# Side-chain swaps in a minibinder for the ATP synthase epsilon chain

Target, ATP synthase epsilon chain: MATMQCDVVSVKESIYSGQVTMLIAKGAGGELGILPGHAPLVTLLQPGPIRVQLENGTEEIVYVSGGVLEVQPHVVTVLADTAIRADNLDEAAILEARKNAEQLLANQKSDLDSAAALASLSEISGQLETIRKIKNRAL

Starting binder: DEFEELLRELFKSLGGDPDERDDFEDFADRYKNARRRVRKALKSGDVDGDDFKEAFEAFVELRREVKRAYQ

All structures and binding outcomes here were computed rather than measured.

## Variant 1: Glu57Arg

Glu57Arg, in the binder's third helix, left predicted affinity about the same. The swap turned a negative side chain into a positive one, but neither version could be placed reliably on the target, so there were no trustworthy contacts to compare. The starting design remained the current lead.

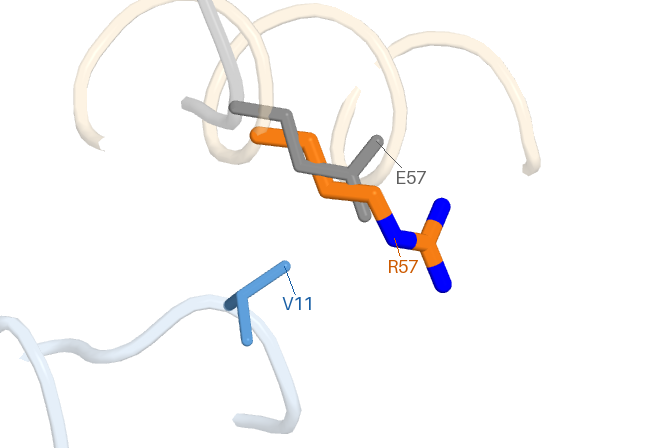
Glu57Arg near target Val11, with the old side chain in gray, the new one in orange and target residues in blue. These views use one predicted model apiece and draw its polar contacts as dashes; the text counts only contacts that most of the models share.

## Variant 2: Tyr31Phe + Arg63Gln

Tyr31Phe + Arg63Gln was computed to be unfavorable. The binder lost a hydroxyl group from helix 2 and a positive charge from helix 3. With its placement uncertain before and after, contacts could not explain the decline, and either swap might have been responsible.

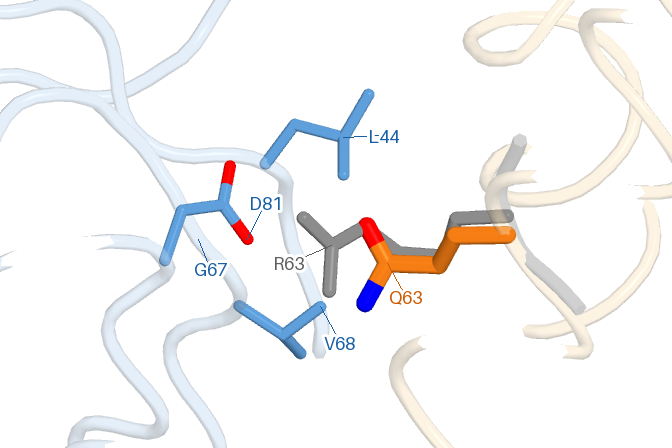
Arg63Gln, shown with target Leu44, Gly67, Val68 and Asp81.

## Variant 3: Lys53Val

Predicted affinity barely moved with Lys53Val. A short, branched hydrophobic group replaced a long, charged one in helix 3, and the binder still had no well-defined position on the target. The swap was not kept.

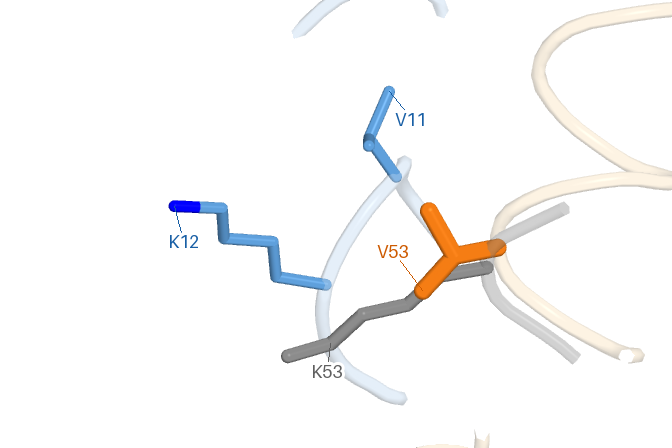
Lys53Val beside target Val11 and Lys12.

## Variant 4: Leu10Trp + Phe56Met

Leu10Trp + Phe56Met was computed to be roughly neutral. Helix 1 gained a large aromatic ring, while helix 3 traded its ring at position 56 for a flexible hydrophobic chain. The binding arrangement stayed unresolved, and neither swap was retained.

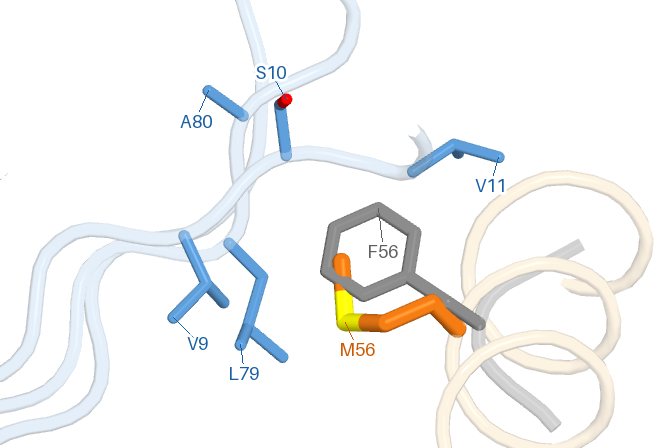
Phe56Met with target Val9, Ser10, Val11, Leu79 and Ala80.

## Variant 5: Ser13Ala + Phe56Val

With Ser13Ala + Phe56Val, predicted affinity again held about level. These swaps removed a hydroxyl from helix 1 and shrank a hydrophobic side chain in helix 3, without yielding a reliable complex. A neutral result in such a design says little about what a position would need in a formed interface.

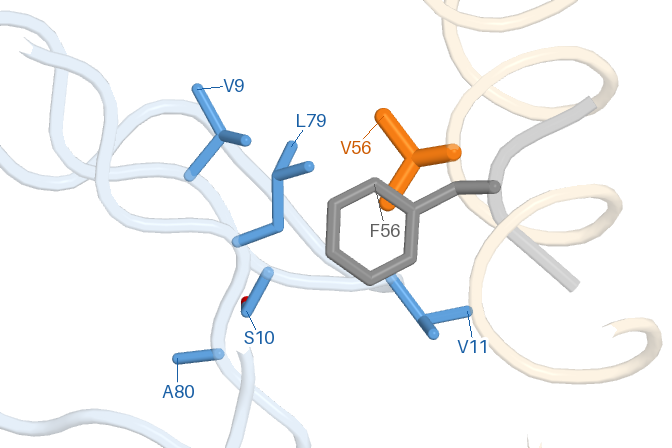
Phe56Val with target Val9, Ser10, Val11, Leu79 and Ala80.

## Variant 6: Tyr31Arg + Arg39Ala

Predicted affinity fell with Tyr31Arg + Arg39Ala. Both swaps lay in helix 2, which lost an aromatic ring and had a positive charge relocated. No dependable contacts were available to account for the drop or assign it to one swap.

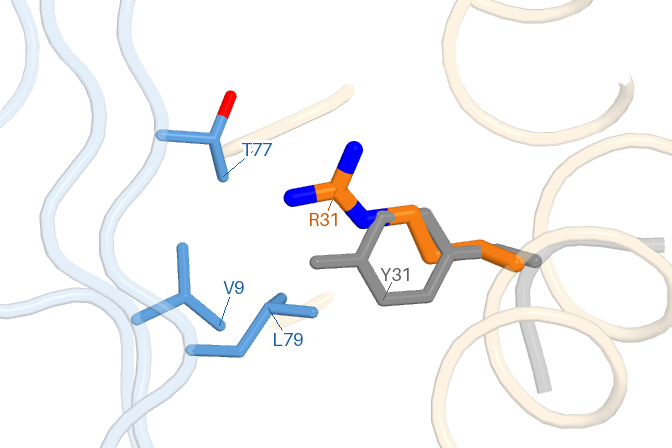
Tyr31Arg with target Val9, Thr77 and Leu79, the old binder laid onto the new pose.

## Variant 7: Tyr31Leu + Arg63Glu

Tyr31Leu + Arg63Glu lowered predicted affinity. It put an aliphatic side chain in helix 2 and reversed a charge in helix 3, with the docking still uncertain. Every unfavorable variant so far had replaced Tyr31, but each had also removed an arginine, so the cause remained ambiguous.

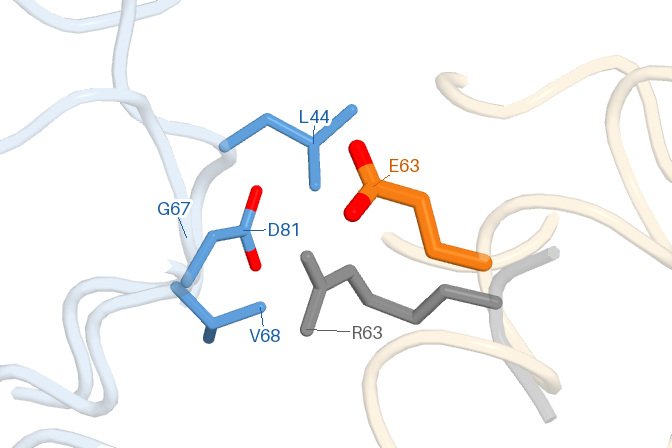
Arg63Glu, shown with target Leu44, Gly67, Val68 and Asp81.

## Variant 8: Glu57Asp

Glu57Asp made little difference to predicted affinity. This helix 3 side chain became shorter but kept its charge, and the binder again found no convincing placement. The starting design was still the current lead.

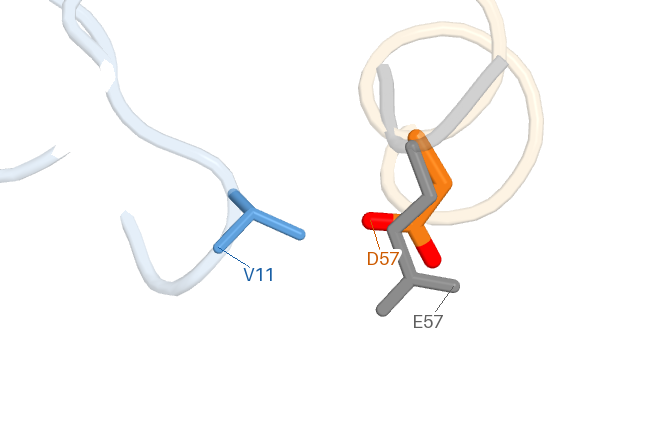
Glu57Asp near target Val11.

## Variant 9: Phe52His + Val60Ile

Predicted affinity rose sharply with Phe52His + Val60Ile, both in helix 3. Where the starting design had no reliable placement, this one settled onto the target. Binder His52 formed a hydrogen bond to the backbone of target Ser10 and rested against Val11, while binder Ile60 only grazed target Asp81.

Histidine retains a flat ring but adds nitrogens that can hydrogen bond, which phenylalanine's side chain lacks. That may have helped fix the binder's position, although Ile60 could also have contributed by altering helix packing. Neither swap was tested alone, and both were carried forward in the new current lead.

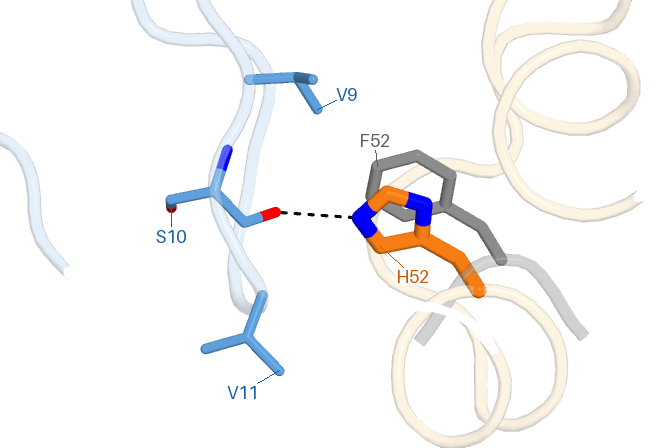
Phe52His beside target Val9, Ser10 and Val11.

## Variant 10: Leu14Gln

Leu14Gln was computed to be strongly unfavorable. In the current lead, Leu14 of binder helix 1 lay against target Leu44; with glutamine, the complex was no longer well defined. A polar amide was probably a poor substitute in this hydrophobic pairing.

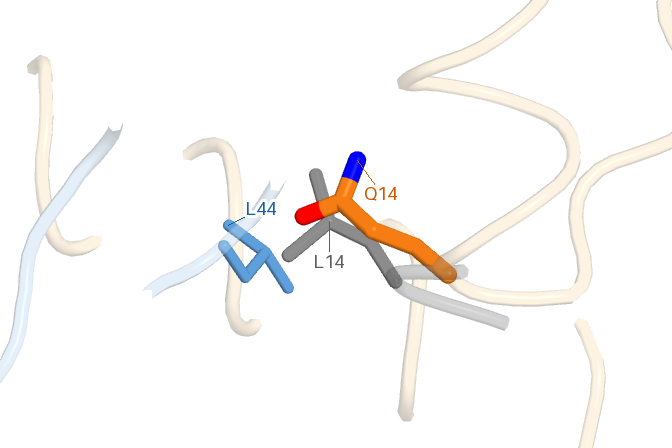
Leu14Gln next to target Leu44.

## Variant 11: Arg63Ala

Arg63Ala caused a large fall in predicted affinity. From helix 3, binder Arg63 had leaned on target Val68 and formed a salt bridge with Asp81, in a target loop. Alanine has neither the reach nor the charge for those roles, which plausibly explains why the binder lost its defined position.

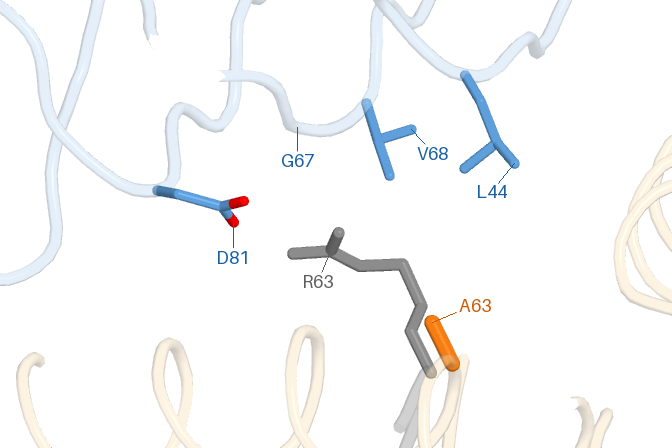
Arg63Ala, shown with target Leu44, Gly67, Val68 and Asp81.

## Variant 12: Tyr31Ser

Predicted affinity dropped steeply with Tyr31Ser. Tyr31, in binder helix 2, had both packed against and hydrogen bonded to Glu70 on a target strand, and the serine variant could not be docked with confidence. Keeping a hydroxyl was not enough, suggesting that the ring mattered for its surface and for holding that hydroxyl within reach.

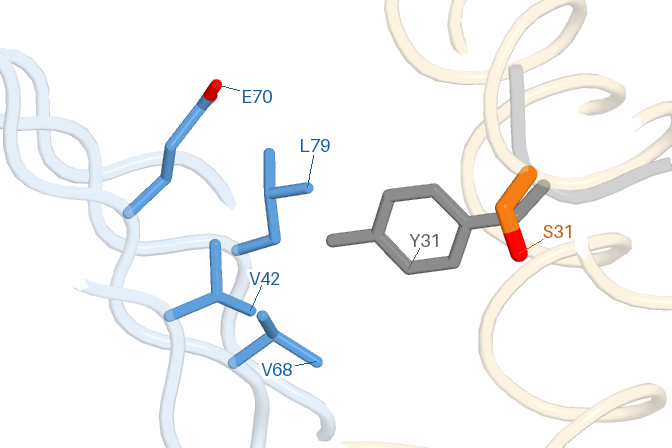
Tyr31Ser with target Val42, Val68, Glu70 and Leu79.

## Variant 13: Arg63Val

Arg63Val was computed to be highly unfavorable. Valine offered more hydrophobic surface than alanine, yet the placement again became uncertain. It could not replace arginine's salt bridge to target Asp81 and may have been too short to reach Val68.

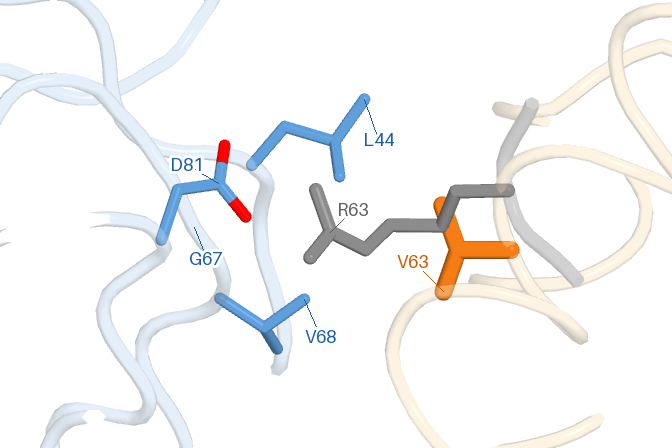
Arg63Val, shown with target Leu44, Gly67, Val68 and Asp81.

## Variant 14: Arg63Asn

With Arg63Asn, predicted affinity fell far below that of the current lead. Asparagine can donate hydrogen bonds, but it is short and neutral, and no reliable complex remained. Together, the replacements at binder position 63 suggested a need for length to lie along target Val68 and positive charge to pair with Asp81.

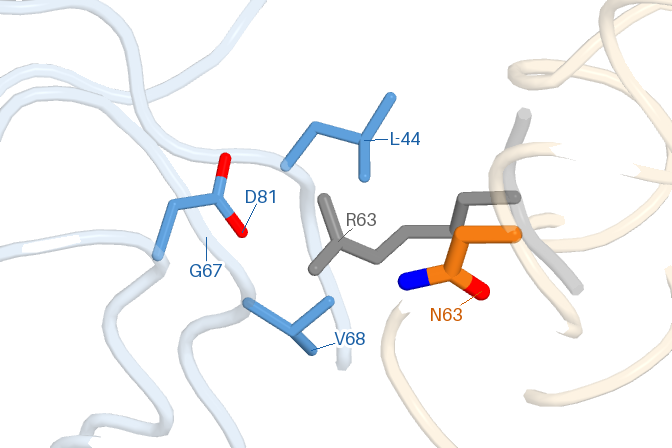
Arg63Asn, shown with target Leu44, Gly67, Val68 and Asp81.

## Variant 15: Phe56Asn

Phe56Asn sharply reduced predicted affinity. The ring of Phe56, in binder helix 3, had covered a largely hydrophobic patch of target Val9, Ser10, Val11, Leu79 and Ala80. A small polar amide probably could not cover it, and the binder's position became uncertain. Methionine and valine had appeared harmless here, but they were hydrophobic, came with other swaps, and entered a design with no settled interface to lose.

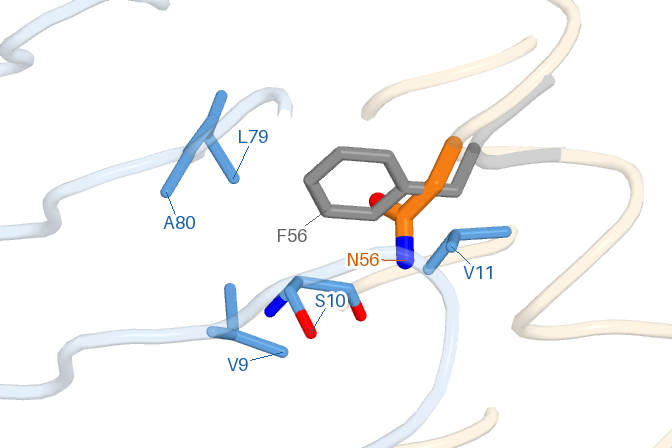
Phe56Asn with target Val9, Ser10, Val11, Leu79 and Ala80, the variant laid onto the earlier design's pose.

## Variant 16: Leu42Phe

Leu42Phe was computed to be very unfavorable. Leu42 of binder helix 2 had nestled against target Asp7 and Val9, whereas the phenylalanine variant had no dependable binding arrangement. Both side chains are hydrophobic, so shape was the likelier problem: a larger, rigid ring may have crowded the target or the binder's own helices.

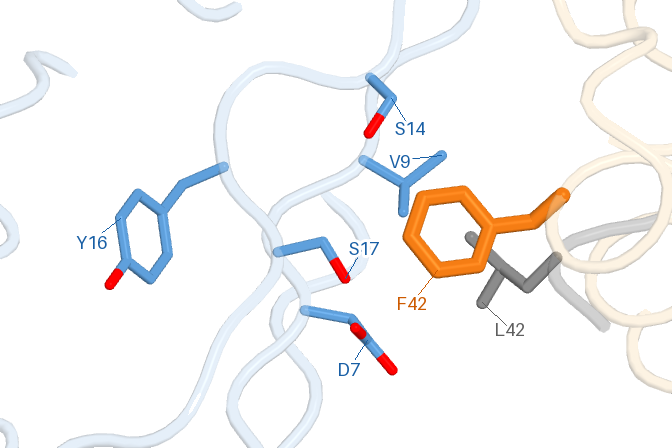
Leu42Phe with target Asp7, Val9, Ser14, Tyr16 and Ser17.

## Variant 17: Arg39Glu

Predicted affinity fell substantially with Arg39Glu. Arg39, in binder helix 2, had made a salt bridge with target Glu70 and a hydrogen bond to Thr77. Glutamate kept no consistent contact with the target, and although binder Arg35 gained a hydrogen bond to Thr77, that did not compensate. The lost charge pairing, perhaps compounded by repulsion from Glu70, was the likely cause.

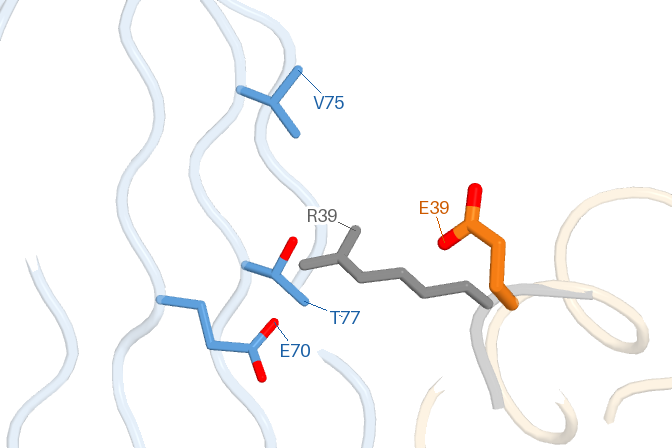
Arg39Glu near target Glu70, Val75 and Thr77.

## Variant 18: Arg35Lys

Arg35Lys brought a large decline in predicted affinity. Arg35, also in binder helix 2, had lain against target Glu70 and formed a salt bridge with it; lysine left the docking unresolved. Since the charge was preserved, the result pointed to arginine's longer reach or its flat guanidinium group, which can engage both oxygens of a carboxylate.

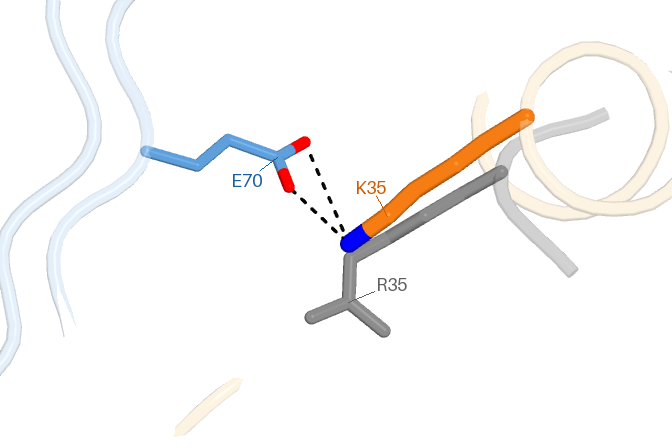
Arg35Lys beside target Glu70.

## Variant 19: Ser13Gln

Predicted affinity rose with Ser13Gln. Ser13, in binder helix 1, had only brushed target Leu44. Glutamine packed against target Ala28, Thr43 and Leu44, and hydrogen bonded to Thr43 and the Leu44 backbone. Binder Leu10 also gained contacts with target Thr43 and Val68.

The longer side chain apparently spanned a gap and brought its amide to polar partners on the target strand. Glutamine had been unfavorable at neighboring position 14, where it displaced a hydrophobic contact, but here there was little contact to give up. The swap was kept.

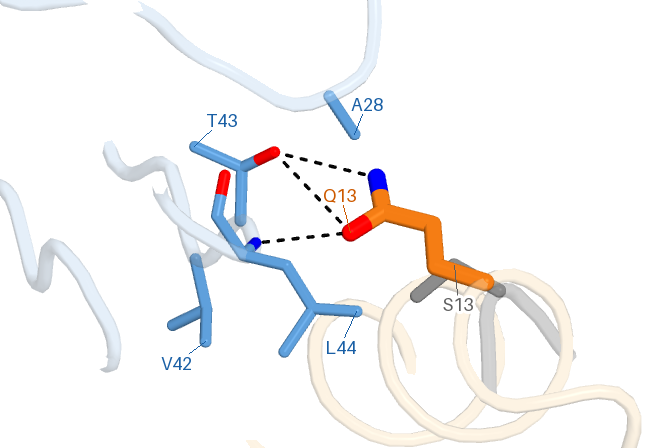
Ser13Gln with target Ala28, Val42, Thr43 and Leu44.

## The final design

The best design overall was variant 19, carrying Ser13Gln + Phe52His + Val60Ile. Its predicted affinity was far above that of the starting binder, and its interface was modelled with confidence.

Final binder: DEFEELLRELFKQLGGDPDERDDFEDFADRYKNARRRVRKALKSGDVDGDDHKEAFEAFIELRREVKRAYQ

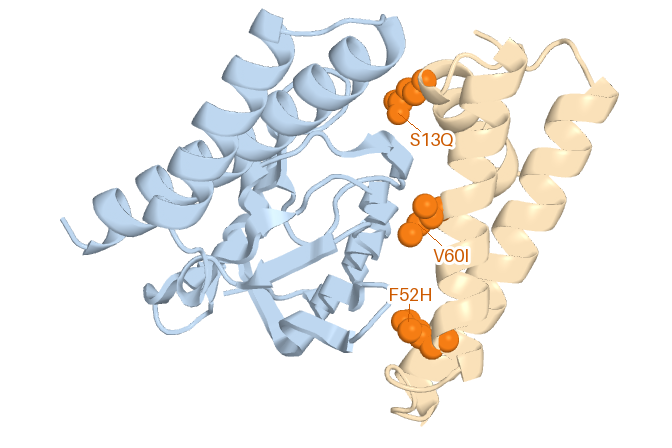
The whole final complex, with the target in pale blue, the binder in pale orange and side chains that differ from the start as orange spheres.

## What this target wants from a binder

The predictions favored hydrophobic coverage of the target's strands, supported by well-placed polar contacts. In helix 1, binder Phe3, Leu6, Leu10 and Leu14 covered the target stretch from Pro40 to Leu44, and Gln13 supplied a long, neutral side chain that hydrogen bonded there.

In helix 3, the favored arrangement had a large hydrophobic side chain at position 56, over target Val9 to Val11, Leu79 and Ala80, with binder Phe59 also meeting Leu79. His52 reached the target Ser10 backbone, though its benefit was never separated from that of Ile60. Binder Lys53 and Glu57 touched target Val11, and loop residue Val47 met target Glu13 and Ser14, but none of these was varied once the interface had formed.

The target's acidic residues favored specific partners: arginine at binder position 63 for Asp81, and tyrosine at 31 and arginine at 35 for Glu70. Arginine was also preferred over glutamate at 39, although Arg39 was not among the final design's contacts. At binder position 42, leucine suited the space beside target Val9.

The predictions argued against polar amides at 14 and 56, an aromatic ring at 42, a small side chain at 31, negative charge at 39 and short, uncharged residues at 63. Even the conservative exchange of arginine for lysine at 35 was disfavored, suggesting that reach and shape mattered alongside charge.